# Nanobody edits against CheW

The target was the purine-binding chemotaxis protein CheW from a Bacillota bacterium.

Target sequence: MFFYYIKIIGGVTVEKDNKVVILKTQDRKYAIDVYNVERILEYTKPKALPETSEHIIGIMSYEESILPVIDLNKRLYKEGYLDTGENKIVVIIWEDHRLGLMVDDVLEIKDIEEDKIHKKAEVNTEIKKEYLKGFIKEDEDIIIYLNPNKIFSSSQKEELKDVIKDS

Starting nanobody, numbered sequentially along the chain: QVQLQESGGGLVQPGGSLRLSCAASGSTSYILRMGWYRQAPGKQRELVAAITLIEITNYADSVKGRFTISRDNAKNTVYLQMNSLKPEDTAVYYCTASVLSSSLDYWGQGTQVTVSS

Co-folded model of the target and the binder:
Amino acid sequence: MFFYYIKIIGGVTVEKDNKVVILKTQDRKYAIDVYNVERILEYTKPKALPETSEHIIGIMSYEESILPVIDLNKRLYKEGYLDTGENKIVVIIWEDHRLGLMVDDVLEIKDIEEDKIHKKAEVNTEIKKEYLKGFIKEDEDIIIYLNPNKIFSSSQKEELKDVIKDS
Amino acid sequence: QVQLQESGGGLVQPGGSLRLSCAASGSTSYILRMGWYRQAPGKQRELVAAITLIEITNYADSVKGRFTISRDNAKNTVYLQMNSLKPEDTAVYYCTASVLSSSLDYWGQGTQVTVSS
């Protein structure tokens, strides 16, 4: 689902706002809407859970609830990556819950014009289109624009909800 | 660096109301989650309410239905409307803010709320 923030001043719409956060995992860059981000945390090793999907690194306490922490590379590609001790956790709003995304770094916020968001791109990646809002070309980088609400299948979503509930 | 300035605390009788405000300044980064924590003497600091950039709210069970958090993103200001106040709501209330550029939360100096006959 796309959330737009529109500022209204004196009954006139001021701007349509496509602000994204640029995330880095190894040699890959992703974008998510800033409006999906709740906050950034320093990485601490989550408590691993037995018999969960490989993309679930583990859980950690988050306020009065449980935060599942996700390895995006395992979810979106065939392989995970090693944490460096300098990772961050991006806490996102997901289906009335919270998830943590392990990333190498949070690079910046960018304003992205809609005409820079390509639905089809000649990128050398195996990411399925159902995980994507599109592709953003900047300089020599291809940035993959994710929809956090679509990066899990129905059964994977239920698994995550069960992890949150059983804790 | 982000600076948070709370206001609106004070002395109120049980059943009364107060409205806290907290303005954030000094940030060139996006201010994300804002919220209120409180700490009573001899107790640990606890979350009271939090609000995301898109105004999704979270409340402690002890304040649900009595307190309402809101924000004005144009002013980077968060508010806490506290109704039906009880003596157990007596505490120092701290404003917090998270920013995109840091994994550390910023905290205000706190404002005293005292609910007493």

All structures and binding effects here are model predictions, and none should be taken as an experimental result.

## The CDR loops and the surface around target Val34 and Tyr35

The first mutant paired Ile54Ser with Glu55Gly, and its predicted effect on binding was favorable. In CDR2, Ile54 had rested against target Tyr35 and Ile93, whereas the smaller serine kept only Tyr35. Position 55 had no lasting contact as either residue. Over in CDR3, Ser103 traded its contact with target Ile40 for a backbone hydrogen bond to target Arg39. Less bulk or a more flexible loop may have helped the binder settle, though the edits were not tested separately. Both were carried forward, making this mutant the parent.

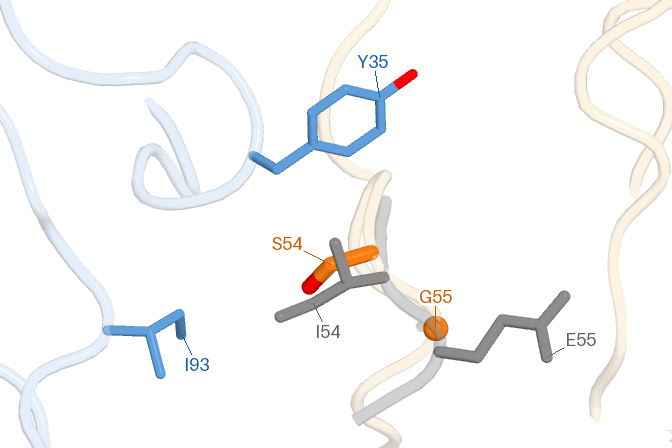
Ile54Ser and Glu55Gly near target Tyr35 and Ile93, with old side chains in gray, new ones in orange and target residues in blue. Here and below, any dashes link polar atoms that lie close in one sampled model; some don't hold up in repeat predictions, and the text doesn't count them.

Tyr30Leu, Leu32Glu and Leu100Gln on this target were a probable severe impairment. The model could not place the mutant reliably. In the parent, Leu100 sat among target Val21, Ile40, Val106 and Ile109, a hydrophobic patch that would suit a polar amide poorly. Leu32 lay near target Glu38, where another acid might be repelled, and Tyr30 touched target Lys19, Val34 and Ile109. Any of the edits could have contributed, and none was kept.

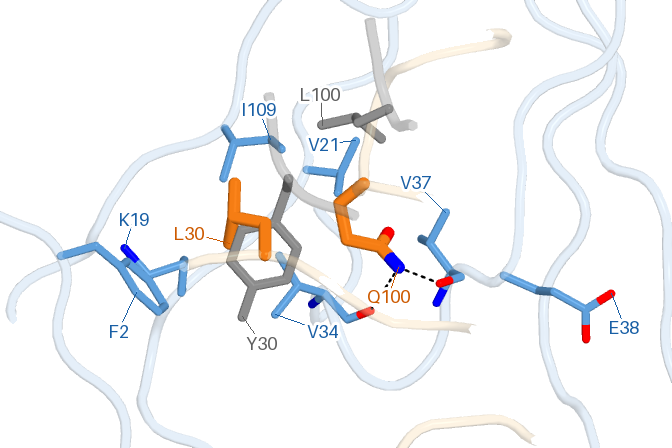
Leu100Gln and Tyr30Leu, with target residues including Lys19, Val21, Val34 and Ile109.

The Leu53Ile, Ser102Tyr variant was predicted to bind less strongly than the parent. Leu53 had reached both Val34 and Tyr35 on a target helix, but isoleucine, which branches closer to the backbone, reached only Val34. Tyr102 found no steady partner, where serine had grazed target Ile40. A new hydrogen bond from the binder's Tyr37 to target Glu63 apparently did not compensate.

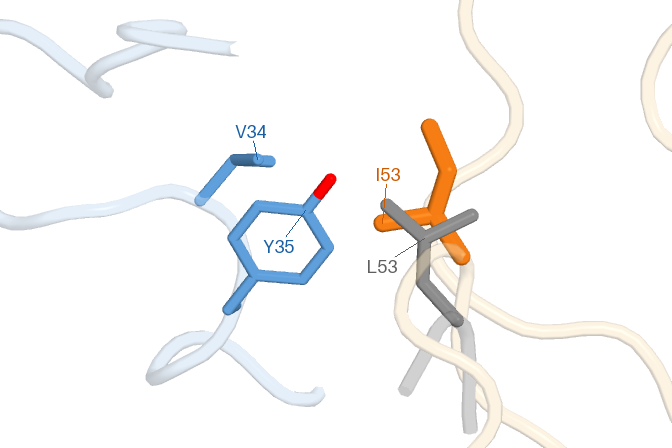
Leu53Ile beside target Val34 and Tyr35.

Thr52Ser with Ser54Val came out as a predicted setback. Thr52 had leaned on target Glu38, while serine only brushed target Ile93. Val54 still touched target Tyr35, but the binder shifted and its Ser103 lost the backbone hydrogen bond to target Arg39. Valine, like the original isoleucine, is branched and hydrophobic, so the result hinted that serine suited position 54 better.

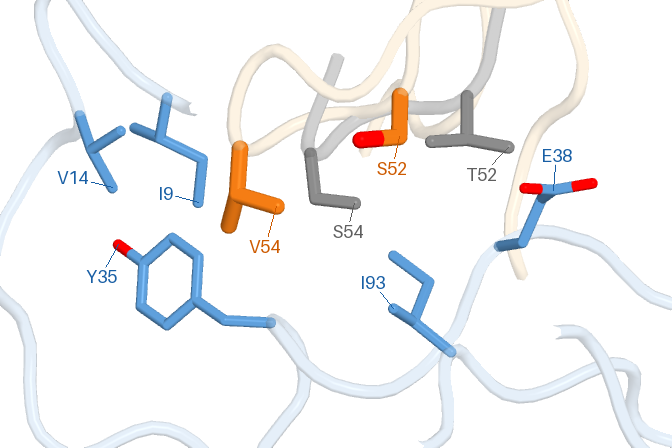
Ser54Val and Thr52Ser, with target residues including Tyr35, Glu38 and Ile93.

For Tyr30Phe, Val99Thr and Ser103Thr together, the computed effect on binding was neutral. Phe30 kept target Ile109 but let go of Lys19 and Val34, and position 99 stayed at the fringe of target Ile40. Thr103 added Ile40 to serine's contacts with target Leu41 and Glu42, but lacked its hydrogen bonds to Arg39 and Glu42. The binder's Ser54 gained a hydrogen bond to the backbone of target Tyr35. Gains and losses may have cancelled, and the parent stayed.

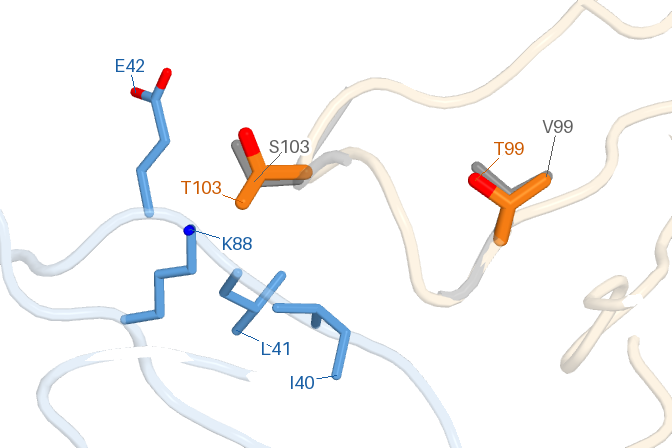
Ser103Thr and Val99Thr, with target Ile40, Leu41, Glu42 and Lys88.

Tyr30Val with Thr52Ser was a probable wash. Val30 retained only target Ile109, and Ser52 again gave up target Glu38 for a faint contact with Ile93. Neither the aromatic ring nor the threonine methyl seemed essential. That also made Ser54Val the likelier cause of the earlier setback involving Thr52Ser.

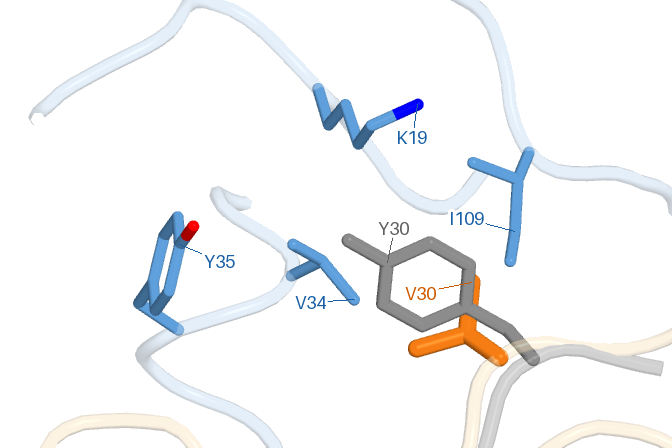
Tyr30Val near target Lys19, Val34, Tyr35 and Ile109.

## The target strand from Glu38 to Glu42 and its neighbors

The Thr52Tyr, Leu53Ala variant was expected to bind far less strongly. Tyr52 still met target Glu38, and Ala53 kept target Tyr35 but lost Val34. The binder moved, and its Arg33 lost both the packing and the salt bridge it had made with target Glu38. A bulky ring at 52 may have crowded that pair, although the shortened side chain at 53 could also have unseated the loop.

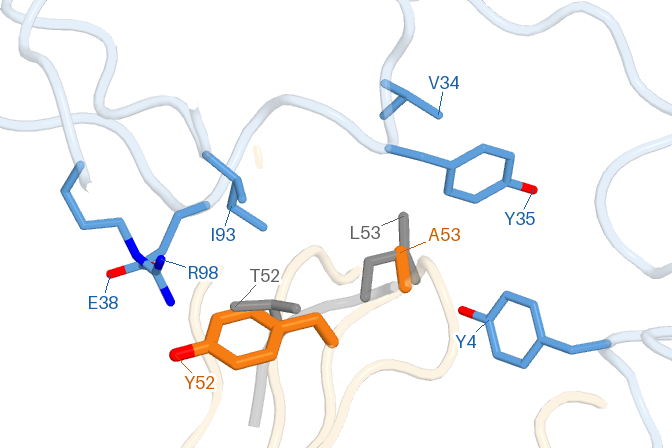
Thr52Tyr and Leu53Ala, with target residues including Val34, Tyr35, Glu38 and Ile93.

In sum, Tyr30Asp with Ser103Arg was a predicted setback. Asp30 hardly reached target Ile109, a poor partner for a charged group. Arg103 touched target Glu42 but formed no salt bridge, and it gave up serine's contact with Leu41 and hydrogen bonds to Arg39 and Glu42. Placing a positive charge near an acid was evidently not enough to produce an ion pair.

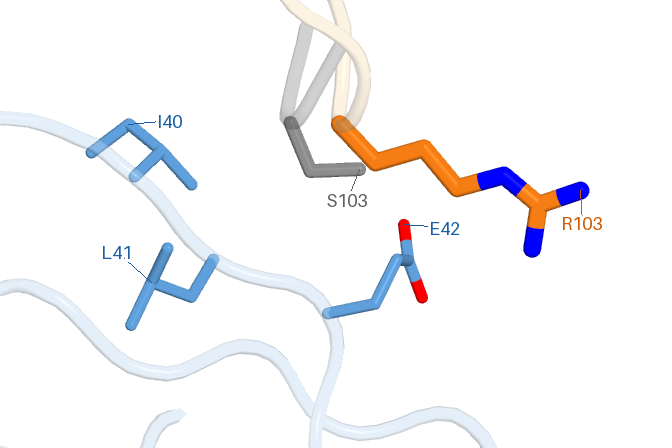
Ser103Arg beside target Ile40, Leu41 and Glu42.

The modelled effect of Ile56Gln with Ser98Asn was unfavorable for binding. Gln56 stayed against target Ile93, putting a polar group where two hydrophobic side chains had met. Asn98 pressed on target Arg39, which serine had only skimmed, and hydrogen bonded to the backbone of Ile40. However, the binder's Ser103 lost its bond to target Arg39, and Tyr30 lost target Val34. The new hydrogen bond may simply have come at the expense of an existing one.

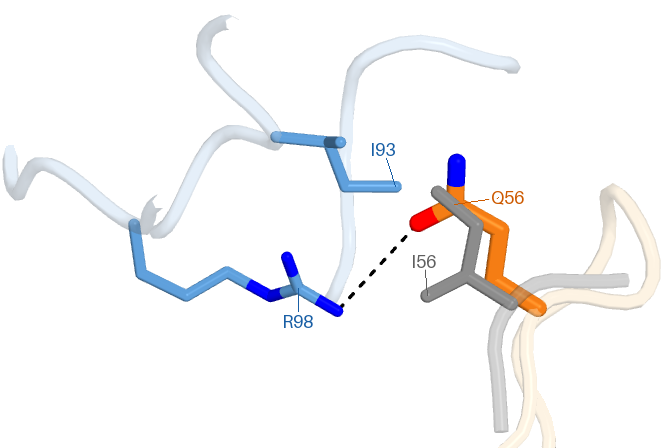
Ile56Gln near target Ile93 and Arg98.

Leu32Asn with Asp105Glu was a probable major impairment. Asn32 hydrogen bonded to the backbone of target Val37 and Glu38, where leucine had made only light contact, and Glu105 preserved the salt bridge to target Arg39. Around them, the binder's Tyr30 and Leu53 both lost target Val34, while Leu100 moved off target Val21 toward Val34 and Val37. The framework's Asp61 also came close to target Glu64, a like charge. Disturbed hydrophobic packing may have outweighed the added polar bonds.

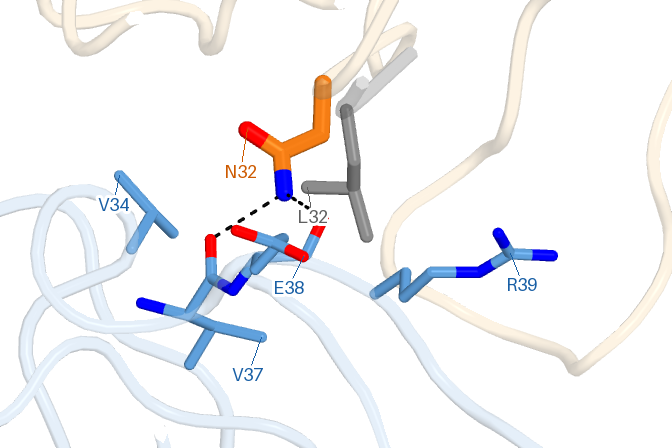
Leu32Asn with target Val34, Val37, Glu38 and Arg39.

The variant with Tyr30Gln, Arg33Asp and Ser102Lys was predicted to bind much less strongly. No dependable binding geometry emerged, so its new contacts were unknown. In the parent, Arg33 made a backbone-to-backbone hydrogen bond with target Glu38 and salt bridges to Glu38 and Glu63, despite lying near target Arg39. Aspartate would face both acids with their own charge. That made it the leading suspect, although the mutant also replaced Tyr30 beside target Ile109 and the lightly engaged Ser102.

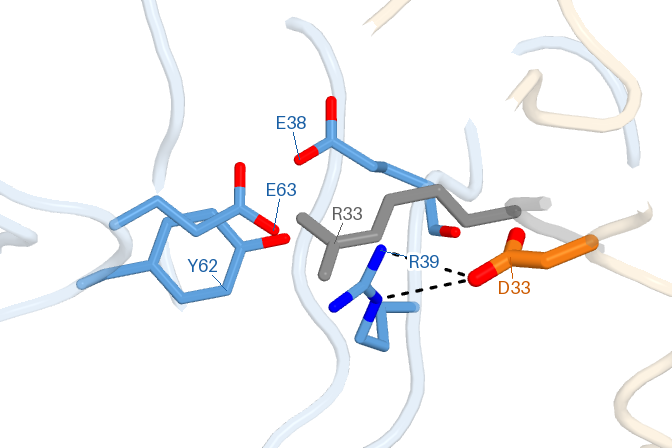
Arg33Asp among target Glu38, Arg39, Tyr62 and Glu63.

Tyr30Val, Thr52Ala and Ser103Thr added up to a neutral change in predicted binding. Val30 again held only target Ile109, and Ala52 left target Glu38 and just grazed Ile93. Thr103 lay along target Ile40, Leu41 and Glu42 without serine's hydrogen bonds. Since alanine was tolerated here, position 52 seemed not to need a hydroxyl. The parent was unchanged.

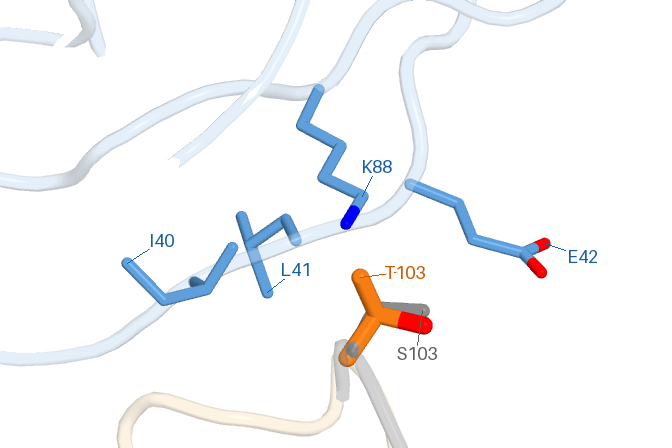
Ser103Thr alongside target Ile40, Leu41, Glu42 and Lys88.

## Target Val21, Ile40 and Ile109, and the Glu63 loop

For Leu100Gly with Ser102Arg, the expected effect on binding was unfavorable. Leucine had covered target Val21, Ile40, Val106 and Ile109, whereas glycine left only faint contacts with the isoleucines. Arg102 stayed as marginal against target Ile40 as serine had been. The binder's Tyr30 also lost target Val34, and Ser103 lost its bond to target Arg39. Uncovering the hydrophobic patch was the most plausible cost.

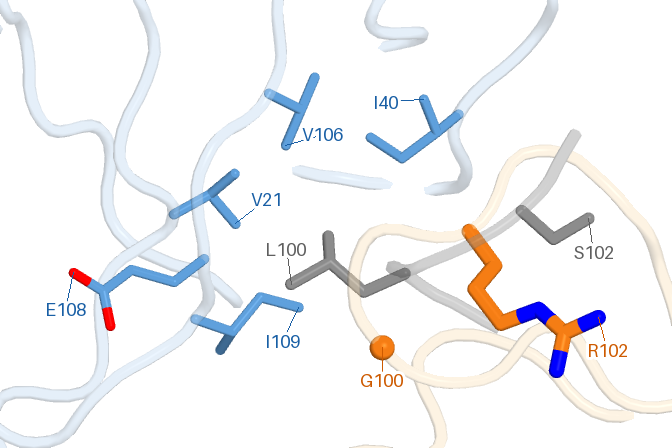
Leu100Gly and Ser102Arg, with target Val21, Ile40, Val106, Glu108 and Ile109.

Tyr30Phe with Ser103Thr was probably a wash. As before, Phe30 kept only target Ile109, and Thr103 exchanged hydrogen bonds for contact with target Ile40. The earlier mutant that also carried Val99Thr had fared the same, suggesting that this edit had mattered little.

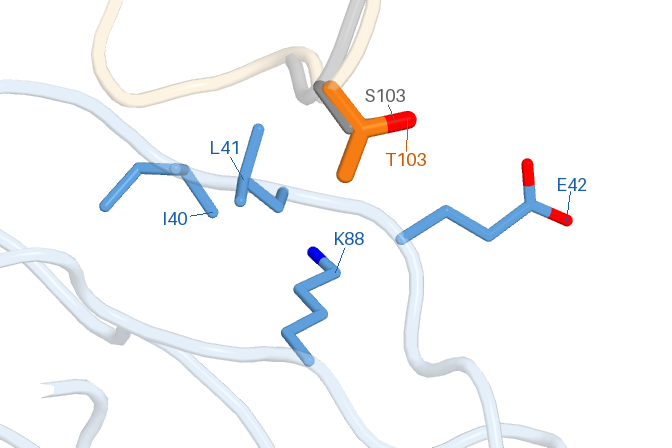
Ser103Thr with target Ile40, Leu41, Glu42 and Lys88.

The Tyr30Val, Asn58Lys variant was predicted to bind more strongly. Asn58 in CDR2 had scarcely reached target Glu63, but the longer, positively charged lysine formed a salt bridge with it. Val30 kept target Ile109, and the binder's Leu32 settled against target Val37 and Arg39. Other mutants with Tyr30Val had been neutral, so the lysine was the likelier source of the gain, though it was never tried alone. This mutant became the parent.

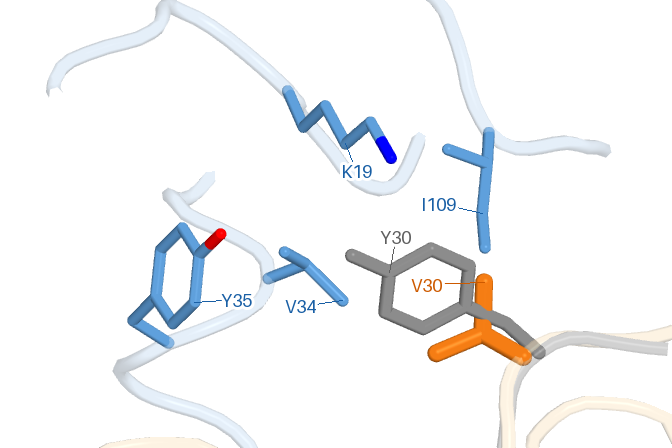
Tyr30Val with target Lys19, Val34, Tyr35 and Ile109.

On balance, Ser54Arg with Leu100Gly was a predicted setback. Arg54 still touched target Tyr35 but lacked the hydrogen bond that serine made to its backbone. Gly100 again left the patch around target Val21 and Ile40 mostly uncovered. The binder's Arg33 also lost its backbone pairing with target Glu38, and Leu32 lost target Val37. Both glycine mutants had now done worse, consistent with a need for a side chain at 100.

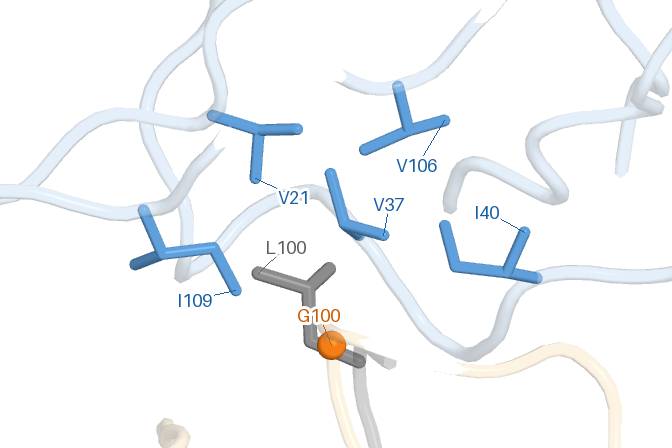
Leu100Gly near target Val21, Val37, Ile40, Val106 and Ile109.

The calculated effect of Leu100Ile with Ser103Thr was neutral for binding. Isoleucine met the same hydrophobic target residues as leucine. Thr103 lost the backbone bond to target Arg39, but added contacts with Ile40 and Lys88 and a hydrogen bond to Glu42. The binder's Thr52 slipped off target Ile93. The patch seemed to accept a different aliphatic shape, but the parent was retained.

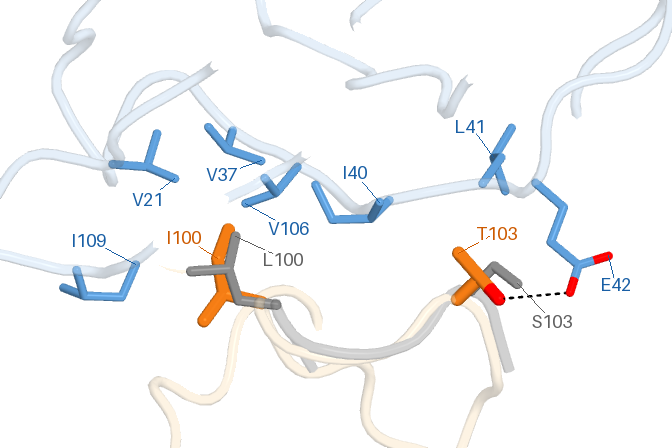
Leu100Ile and Ser103Thr, with target residues including Val21, Ile40, Glu42 and Ile109.

Ser98Ala, Leu100Val and Ser103Thr on this target were a probable improvement. Ala98 sat against target Arg39, which serine had only brushed. Val100 kept all of leucine's partners, and Thr103 lay against target Ile40, Leu41, Glu42 and Lys88 without the bond to Arg39. The binder's Val30 gained target Lys19, while Leu32 lost target Val37 and Arg39. Mutants with Ser103Thr had so far been neutral, so Ala98, Val100 or the combination may have let CDR3 fit more closely. All three edits were kept.

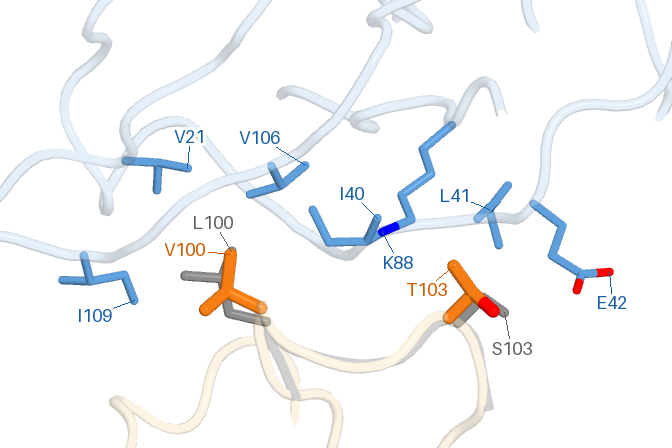
Leu100Val and Ser103Thr, with target residues including Val21, Ile40, Leu41, Lys88 and Val106.

## The whole interface

That last mutant was the best design overall, predicted to bind far better than the starting nanobody and with a confidently modelled interface. It carried Tyr30Val, Ile54Ser, Glu55Gly, Asn58Lys, Ser98Ala, Leu100Val and Ser103Thr.

Final sequence: QVQLQESGGGLVQPGGSLRLSCAASGSTSVILRMGWYRQAPGKQRELVAAITLSGITKYADSVKGRFTISRDNAKNTVYLQMNSLKPEDTAVYYCTAAVVSSTLDYWGQGTQVTVSS

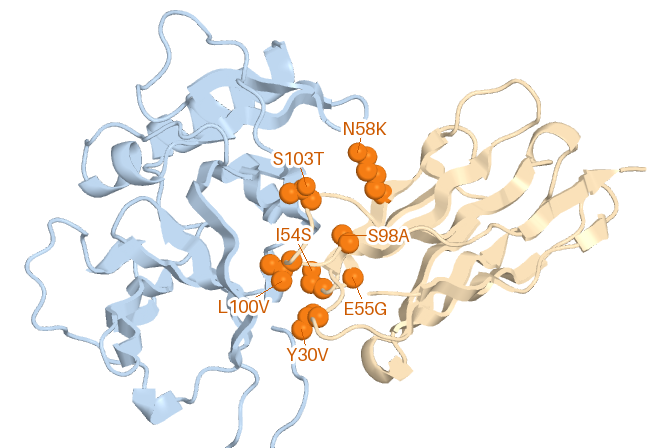
The final complex, with the target in pale blue, the binder in pale orange and side chains that differ from the start as orange spheres.

The predictions favored complementary charges around the target's central contact strand. Binder Arg33 paired with target Glu38 and Glu63, Lys58 also engaged Glu63, and Asp105 met target Arg39. They also favored hydrophobic cover beside those charges: valine, leucine or isoleucine at binder position 100 for the patch of target Val21, Ile40, Val106 and Ile109, Leu53 for target Val34 and Tyr35, and Ile56 for target Ile93.

Elsewhere, the predictions favored compact residues, with Ser54 bonded to the backbone of target Tyr35, glycine at 55, alanine at 98, serine or threonine at 103, and threonine, serine or alanine at 52. Binder position 30 accepted tyrosine, phenylalanine or valine against target Ile109.

Because edits came in groups, the warnings are inferences. The predictions disfavored mutants with an acid at binder position 33, polar replacements for Leu32, glycine or glutamine at 100, a large ring at 52, or anything bigger than serine at 54 or 102. Extra hydrogen bonds did not pay off in the models when the existing packing was disturbed along with them.